Notebook: an antibody Fv against an anti-sigma factor antagonist from Amycolatopsis

Target, the anti-sigma factor antagonist: MSPLDISVTASDTDTVVTVSGEIDLAVSDSLRRSLEEELRFTPAALIADLSKVTFCDSSGFTAFVQIRAKAEEAGVPFILVTQERALLRPMSLLGLDAVFNVHPTLDSARDSLTH
Starting design, an antibody Fv given as its heavy (VH) and light (VL) variable domains: VH: QVQLVESGAEVKKPGSSVKVSCKASGGDVKHLIISWVRQAPGRGLEWMGRFFIAFDVANYAQNFPGRVTITADKSTSTVYMELRSLTSDDTAVYYCARTHRHDSLDVWGQGTMVTVSS VL: AIRMTQSPSTLSASVGDRVTITCRASQTDDEAAAWYQQKPGKAPKLLIYDTSSLQSGVPSRFSGSGSGTEFTLTISSLQPDDFATYYCQQDDLKEFITFGQGTRLEIK

Structure prediction before any mutation:
């Protein structure tokens, strides 16, 4: 089992929370709290870089829906970064692809913010 | 940890419907994904659909066009599978199972025998 | 539609044998498989997920491998308890969960 790793890189233009491993019930609450803490700093944008995440269950998607709602209330753009089928397919099945702002790469996510 | 308990065996007539229940307990039942899989006597496994409890969303196999409805009651942590317009070909054991990592089915109910006979 | 085709359909073997069951996906997008064991009158039991990951509580004589469209389940030294029917399943398909037709492993 790959444990969940979370790291944070803050800059003037965005805060990137980099996540690797598998997102399930054991870690989804910890992940949500980490994202909430970064959101409290009211960054110019909050990016969850999930490019190294290989699995996400319903508890993980619930956490991201909750963060999206809080980011919207705070006026902070919230972006997910992933190309993984293991994330994109469940998003589509759940209708969440219309809810989340998803980019295939971190560069694409950052480019969207400069316009 | 997670346990799935299905409803009892059913005997049905052709043309009627059956509704099988799957009660989840143990662990975090609010976020389960429950699949339904059937197996006719002496035959292989046939996936029917899945239900995302947290999101109240179902996805269905193509083999049962318009015949299957999967729903849940979150207050009782129970998922239901209804199969309509029954024929003798629907005689099978119906399993519920937790859909988990990589769409694997890692926890199974004991199965519900549904017999369709005239 | 994606199909998972198992071979052989029936396999006769003796205790102690090394046996291999193969599962082929109809499309190249199927990058992982799961494997199940089922005994008569019982629900299936997950053995392997994500091609090679051993489910908790499953004996280490079971192993999985594969890539692309071809996946294998290997039992390194067959035990009496291993005579059963085995199913493969693709586990990262776009829309559906699909099982192979099954391989019945019988005592020789």
């Amino acid at each position: 089992m790959s444990p969940l790793d979370i790291s944070v890189t803050a800059s003037d233009t965005d805060t990137v929370v980099t996540v690797s491993g598998e997102i399930d019930l054991a870690v989804s609450d910890s992940l949500r709290r980490s994202l909430e803490e970064e959101l409290r700093f009211t960054p110019a944008a909050l990016i969850a870089d999930l490019s190294k995440v290989t699995f996400c269950d319903s508890s993980g998607f619930t956490a991201f829906v909750q963060i999206r709602a809080k980011a919207e209330e705070a006026g902070v753009p919230f972006i997910l970064v992933t190309q993984e089928r293991a994330l994109l397919r469940p998003m589509s099945l759940l209708g969440l692809d219309a809810v989340f702002n998803v980019h295939p790469t971190l560069d694409s996510a950052r480019d969207s913010l400069t316009h | 940890q997670v346990q799935l308990v299905e409803s009892g065996a059913e005997v049905k007539k052709p043309g009627s419907s059956v509704k099988v229940s799957c009660k989840a307990s143990g662990g975090d039942v609010k976020h389960l994904i429950i699949s339904w899989v059937r197996q006719a006597p002496g035959r292989g496994l046939e996936w029917m659909g899945r239900f995302f409890i947290a999101f109240d969303v179902a996805n269905y196999a193509q083999n049962f066009p318009g015949r299957v409805t999967i729903t849940a009651d979150k207050s009782t942590s129970t998922v239901y599978m209804e199969l309509r317009s029954l024929t003798s070909d629907d005689t099978a054991v119906y399993y519920c199972a937790r859909t988990h990592r990589h769409d694997s089915l890692d926890v199974w109910g004991q199965g519900t025998m549904v017999t369709v006979s005239s | 539609a994606i199909r998972m085709t198992q071979s052989p359909s029936t396999l006769s073997a003796s205790v102690g044998d090394r046996v291999t069951i193969t599962c082929r996906a109809s499309q190249t997008d199927d990058e992982a498989a799961a494997w199940y064991q089922q005994k008569p009158g019982k629900a299936p039991k997950l053995l392997i997920y994500d091609t090679s990951s051993l489910q908790s509580g499953v004996p280490s004589r079971f192993s999985g491998s594969g890539s692309g469209t071809e996946f294998t389940l290997t039992i390194s030294s067959l035990q009496p308890d291993d005579f059963a029917t085995y199913y493969c399943q693709q586990d990262d398909l776009k829309e559906f969960i699909t099982f192979g037709q099954g391989t019945r492993l019988e005592i020789k």

Binder residues carried the prefix H: (heavy chain) or L: (light chain), numbered sequentially along each chain; residues without a prefix were the target's. Structures and binding effects alike were computed, the latter from a structure prediction model's scoring of the interface, and nothing was measured.

The modelled site combined helical and loop surface. Leu93, Leu94, Leu96 and Phe61 offered greasy surface, Ser58, Ser59 and Thr62 small polar groups, Arg85 and Arg89 positive charge, and Glu22, Asp24 and Asp57 negative charge. In the starting model, H:Phe52 and H:Phe55 covered the leucines, H:Arg101 paired with Glu22, and H:Asp103 paired with Arg89. H:Arg50 lay near Arg89, a like charge.

1. The first design put tyrosine in place of H:His31, in the first heavy-chain loop. Predicted affinity was much higher, and this became the baseline. The histidine had touched Ser58 and Ser59; the tyrosine covered both and reached Leu25 and Thr62. The larger aromatic side chain probably helped by covering more of this mixed greasy and polar patch. The salt bridge from H:Asp103 to Arg89 was absent from this model, as was the nearby like charge of H:Arg50.

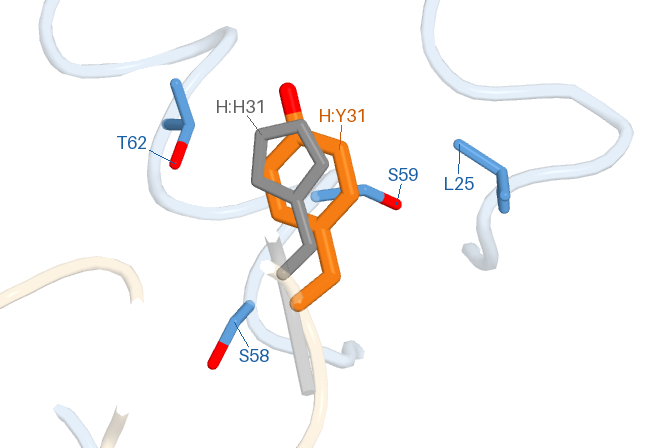
Tyrosine (orange) in place of H:His31 (gray), with target residues Leu25, Ser58, Ser59 and Thr62 in blue. Dashes in these pictures mark polar contacts in a single prediction; the text counts only contacts that most of the models share.

2. Next came leucine in place of H:Phe52, in the second heavy-chain loop. Predicted affinity was much lower, so the baseline stood. The phenylalanine had lain against Leu93 and Leu94, whereas the leucine variant gave no reliable binding arrangement. Leucine is still greasy, so the loss of the flat aromatic ring may have mattered.

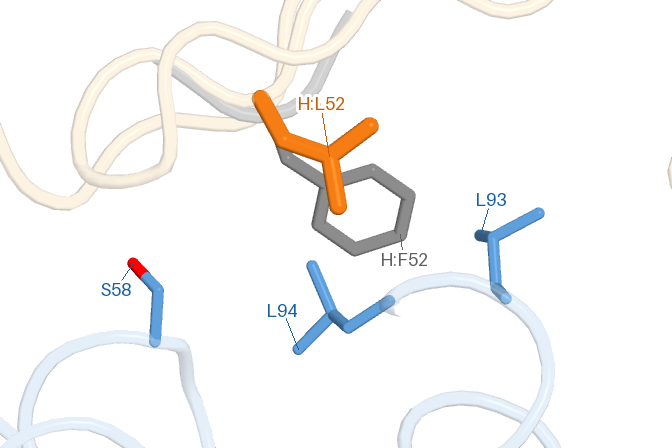
Leucine in place of H:Phe52, near Ser58, Leu93 and Leu94.

3. This design carried two changes: methionine in place of H:Phe55, in the second heavy-chain loop, and tryptophan in place of L:Asp91, in the third light-chain loop. Predicted affinity was much lower, and the baseline was kept. H:Phe55 had filled a pocket formed by Ser58, Phe61, Leu94 and Leu96; L:Asp91 had made no steady contact. No dependable arrangement emerged, so the contacts could not show which change did the harm. Loss of the aromatic ring at H:55 was one possible cause.

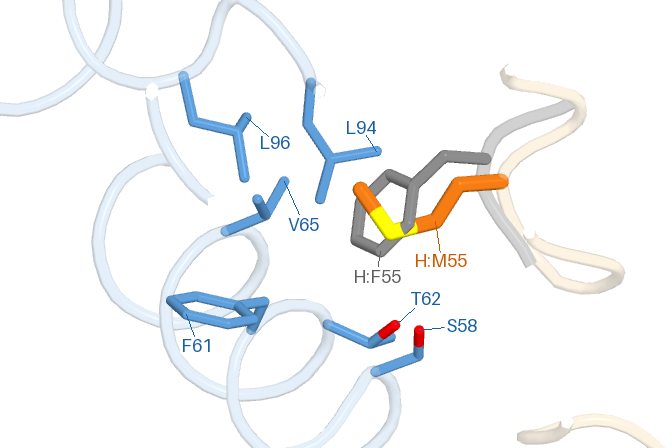
Methionine in place of H:Phe55, laid onto the earlier design's pose, with Ser58, Phe61, Thr62, Val65, Leu94 and Leu96.

4. Aspartate in place of H:Phe52 was paired with asparagine in place of L:Leu93, in the third light-chain loop. Predicted affinity was about the same, and the baseline was retained. The aspartate kept contact with Leu94 and gained a hydrogen bond to Ser58, but no longer covered Leu93. L:Leu93 had made a backbone hydrogen bond to Arg89; the asparagine only grazed Arg85 and Arg89. The new polar bond may have offset the lost greasy contact, something leucine at H:52 could not offer.

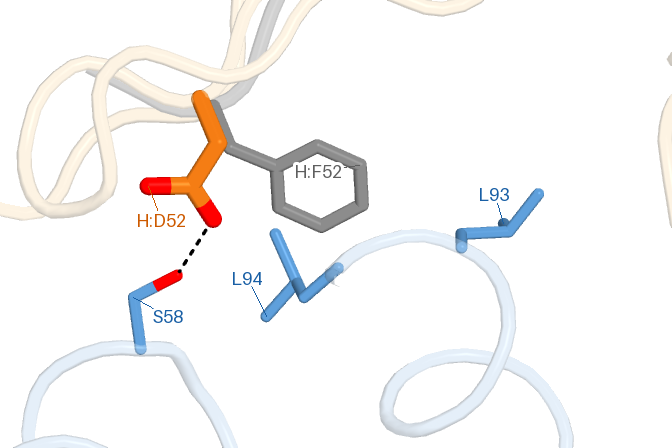
Aspartate in place of H:Phe52, with Ser58, Leu93 and Leu94.

5. Tryptophan in place of H:Phe55 was combined with glutamine in place of L:Glu95, in the third light-chain loop. Predicted affinity was much lower; the baseline did not move. The tryptophan still met Phe61, Leu94 and Leu96 and added Thr62, but lost Ser58. The glutamine's hold on Leu93 was weaker than the glutamate's. Tryptophan may simply have been too bulky for the pocket, though the paired change leaves that open.

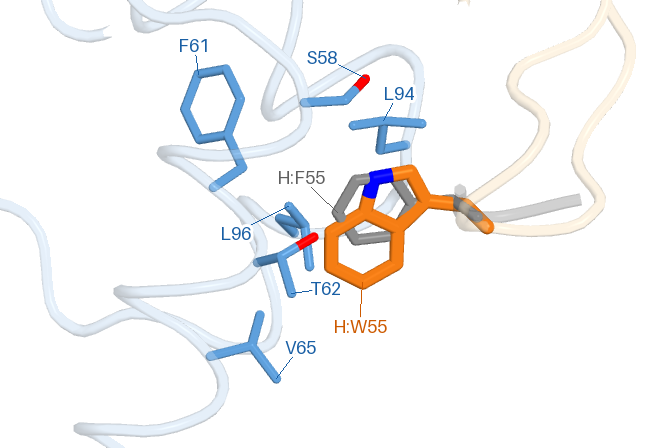
Tryptophan in place of H:Phe55, with Ser58, Phe61, Thr62, Val65, Leu94 and Leu96.

6. Here valine took the place of H:Ile33, in the first heavy-chain loop, and tryptophan that of H:Phe52. Predicted affinity was higher, and both changes entered the baseline. Residue H:33 grazed Ser58 before and after. At H:52, the tryptophan kept Leu93 and Leu94 and extended to Pro90. That wider aromatic cover was the likelier source of the gain, although the two changes were not separated.

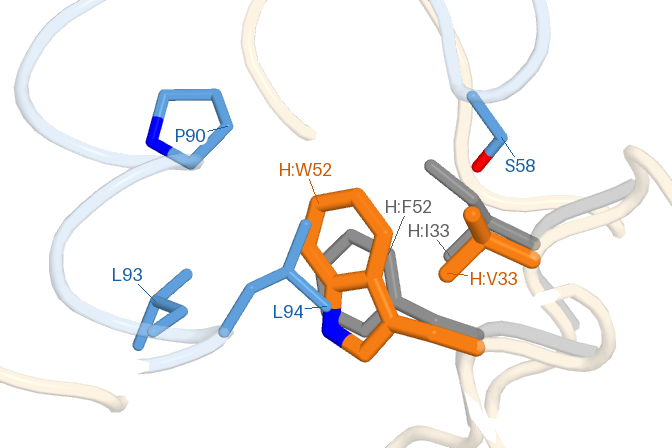
Tryptophan in place of H:Phe52 and valine in place of H:Ile33, with Ser58, Pro90, Leu93 and Leu94.

7. Three changes came together: phenylalanine in place of H:Trp52, glycine in place of H:Arg101, in the third heavy-chain loop, and tryptophan in place of L:Asp92, in the third light-chain loop. Predicted affinity was much lower, leaving the baseline as it was. The phenylalanine lost Pro90, and the glycine lost the salt bridge to Glu22 and most contact with Phe55. L:92 made no steady contact either way. The binder also shifted on the target, and H:Asn59 left Leu93. Losing the arginine's charge was a plausible contributor, not an isolated one.

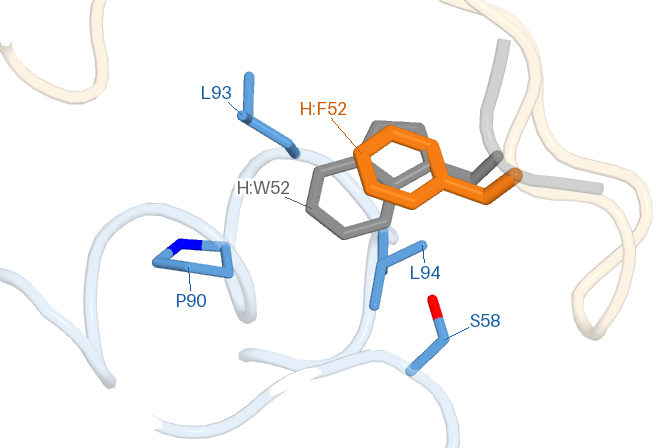
Phenylalanine in place of H:Trp52, with Ser58, Pro90, Leu93 and Leu94.

8. Tyrosine in place of H:His100, in the third heavy-chain loop, joined proline in place of L:Lys94 and alanine in place of L:Phe96, both in the third light-chain loop. Predicted affinity was higher, and all three changes were carried forward. The histidine had only brushed Phe55; the tyrosine lay on Phe55 and Asp57 and hydrogen-bonded to Asp57. L:Pro94 and L:Ala96 each gained a backbone hydrogen bond to Arg89. The added polar bonds may have helped, but credit could not be divided among the changes.

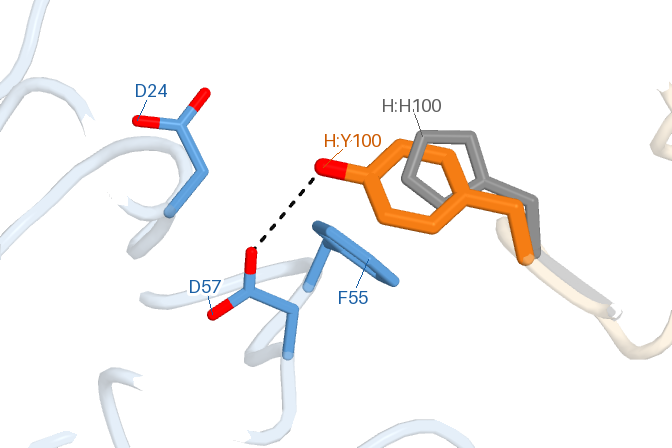
Tyrosine in place of H:His100, with Asp24, Phe55 and Asp57.

9. Leucine in place of H:Phe55, asparagine in place of L:Asp92 and phenylalanine in place of L:Ala96 were tried together. Predicted affinity was lower, and the baseline held. The leucine touched only Leu94, losing Ser58, Phe61 and Leu96. L:Phe96 gained Leu93, but the backbone bonds of L:94 and L:96 to Arg89 disappeared, as did L:Glu95's contact with Leu93. L:92 changed little. The smaller side chain at H:55 probably left the pocket underfilled.

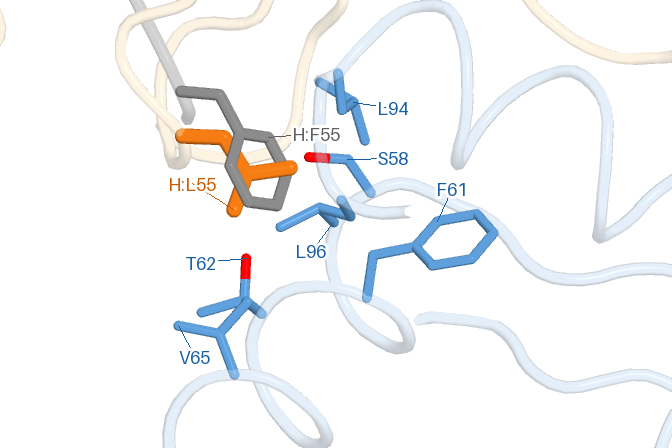
Leucine in place of H:Phe55, with Ser58, Phe61, Thr62, Val65, Leu94 and Leu96.

10. This design placed tyrosine in place of H:Phe55, histidine in place of H:Tyr100 and histidine in place of H:Arg101. Predicted affinity was much lower, so nothing was carried forward. H:Tyr55 hydrogen-bonded to Thr62 and to its backbone, yet lost Ser58 and Phe61. H:His100 gave up Asp57, and H:His101 swapped the salt bridge to Glu22 for a hydrogen bond. Weaker charge pairing at H:101 may have contributed, alongside the other two changes.

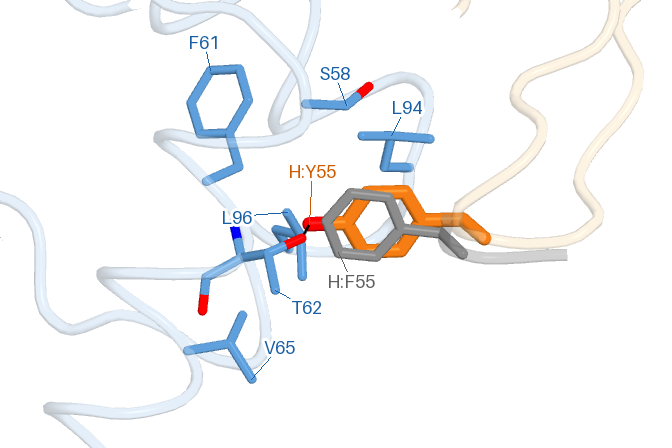
Tyrosine in place of H:Phe55, with Ser58, Phe61, Thr62, Val65, Leu94 and Leu96.

11. Isoleucine in place of L:Asp91 was a single change. Predicted affinity was about the same; the baseline stayed put. By this stage the aspartate formed salt bridges with Arg85 and Arg89, while the isoleucine only lay against Arg89. Greasy contact with the arginine's carbon chain may have made up for the lost charge pairing.

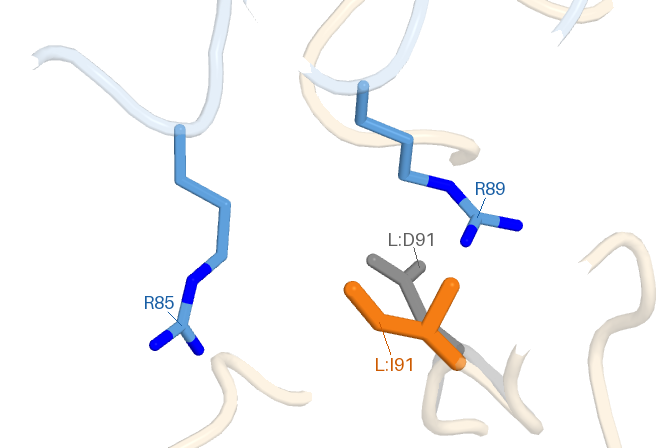
Isoleucine in place of L:Asp91, with Arg85 and Arg89.

12. Tyrosine in place of H:Asp103, in the third heavy-chain loop, was also tested alone. Predicted affinity was essentially unchanged, and the baseline was not replaced. The aspartate's salt bridge to Arg89 gave way to tyrosine contacts with Arg89 and Leu93. Elsewhere, L:Glu31 took up a salt bridge with Arg89 and H:Arg101 one with Asp24, which may have balanced the loss.

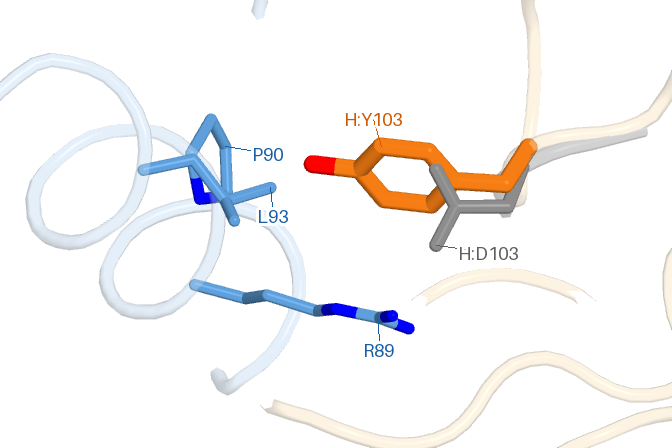
Tyrosine in place of H:Asp103, with Arg89, Pro90 and Leu93.

13. Tryptophan in place of L:Asp30, in the first light-chain loop, left predicted affinity about level, and the baseline remained. The aspartate had barely met Arg85; the tryptophan lay firmly against it. The contacts do not explain why this added surface brought no gain.

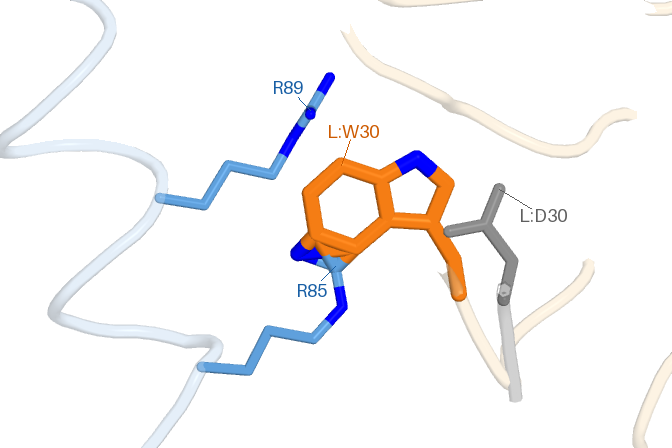
Tryptophan in place of L:Asp30, with Arg85 and Arg89.

14. Threonine in place of H:Tyr31 accompanied tyrosine in place of H:Arg101. Predicted affinity was much lower, and the baseline was untouched. The threonine kept only Ser59, losing Leu25, Ser58 and Thr62. H:Tyr101 held Phe55 and reached Met1, without the salt bridge to Glu22. Lost size at H:31 and lost charge at H:101 were both plausible causes.

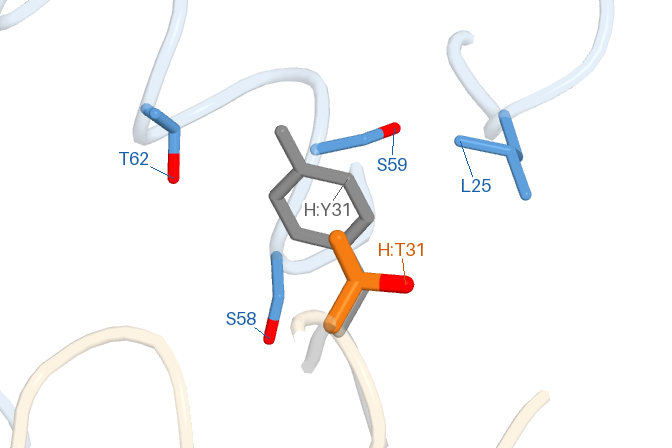
Threonine in place of H:Tyr31, with Leu25, Ser58, Ser59 and Thr62.

15. Tyrosine in place of H:Arg101, proline in place of H:Asp103 and glutamate in place of L:Asp30 formed the next set. Predicted affinity was much lower, and the baseline persisted. The first two changes removed side chains that had paired with Glu22 and Arg89; L:Asp30 had only skimmed Arg85. With no trustworthy arrangement to inspect, the loss of two charge pairs remained a tentative explanation.

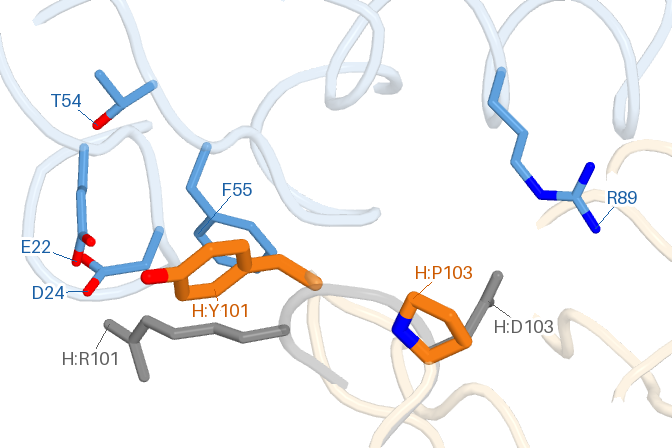
Tyrosine in place of H:Arg101 and proline in place of H:Asp103, laid onto the earlier design's pose, with Glu22, Asp24, Thr54, Phe55 and Arg89.

16. Glutamate in place of L:Asp91 was joined by phenylalanine in place of L:Leu93. Predicted affinity was about the same, and the baseline carried on. The glutamate merely grazed Arg89, losing the aspartate's salt bridges, while L:Phe93 covered Arg89, Pro90 and Leu93. H:Asp103 also lost its salt bridge to Arg89, but L:Glu31 gained one. New aromatic contact and the replacement charge pair may have offset the losses.

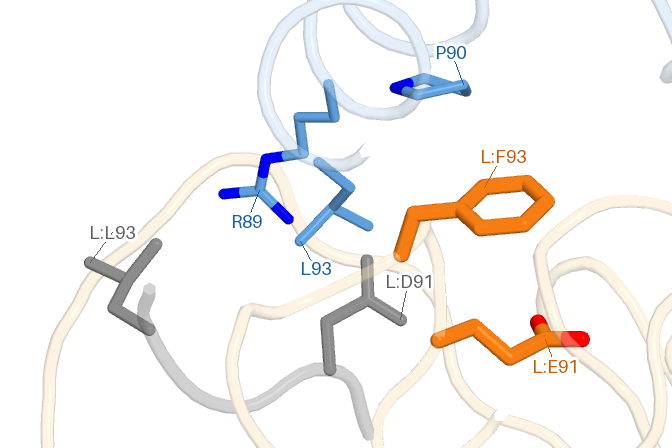
Phenylalanine in place of L:Leu93 and glutamate in place of L:Asp91, the old binder laid onto the new pose, with Arg89, Pro90 and Leu93.

17. Leucine in place of H:Tyr31 was combined with tyrosine in place of H:Phe55. Predicted affinity was much lower, and the baseline was kept. The leucine held Leu25 and Ser59 but lost Ser58 and Thr62. H:Tyr55 again bonded to Thr62 and its backbone while losing Phe61. Placing a polar hydroxyl in a largely greasy pocket may have been costly, though the change at H:31 could also have contributed.

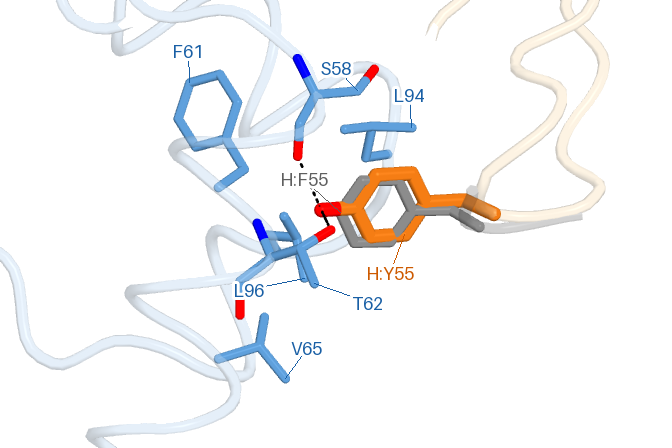
Tyrosine in place of H:Phe55, with Ser58, Phe61, Thr62, Val65, Leu94 and Leu96.

The best design overall was the baseline set by design 8, with predicted affinity much higher than the start. It carried H:Tyr31, H:Val33, H:Trp52, H:Tyr100, L:Pro94 and L:Ala96.

Final design: VH: QVQLVESGAEVKKPGSSVKVSCKASGGDVKYLVISWVRQAPGRGLEWMGRFWIAFDVANYAQNFPGRVTITADKSTSTVYMELRSLTSDDTAVYYCARTYRHDSLDVWGQGTMVTVSS VL: AIRMTQSPSTLSASVGDRVTITCRASQTDDEAAAWYQQKPGKAPKLLIYDTSSLQSGVPSRFSGSGSGTEFTLTISSLQPDDFATYYCQQDDLPEAITFGQGTRLEIK

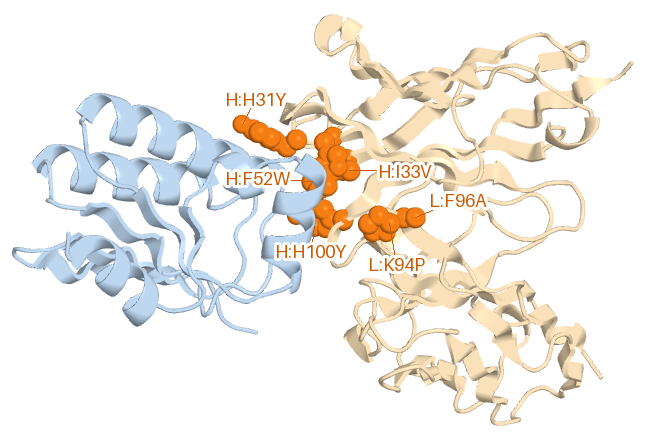
The whole final complex, target pale blue and binder pale orange, with side chains that differ from the start as orange spheres.

What this target wanted, as far as the predictions went, was a heavy chain with aromatic side chains over its greasy helical surface and charge at the edges. H:31 favoured tyrosine, clearly over histidine; threonine and leucine fared badly, but only alongside other changes. H:52 favoured a broad aromatic, with tryptophan the best seen. Leucine alone was poor there, while aspartate was tolerated in a pair. H:55 favoured phenylalanine: methionine, leucine, tryptophan and tyrosine all accompanied losses, though never alone.

At H:100, tyrosine suited Phe55 and Asp57, on evidence from combined changes. H:101 favoured arginine facing Glu22; glycine, histidine and tyrosine each appeared only in much weaker combinations. Around Arg89 the predictions were more forgiving: H:103 accepted aspartate or tyrosine, and L:91 accepted aspartate or isoleucine. Backbone bonds from L:94 and L:96 accompanied a gain but were not proven essential. The predictions favoured avoiding a poorly filled H:55 pocket and the loss of positive charge at H:101. H:Arg50, still near Arg89, was never varied, so its cost remained unknown.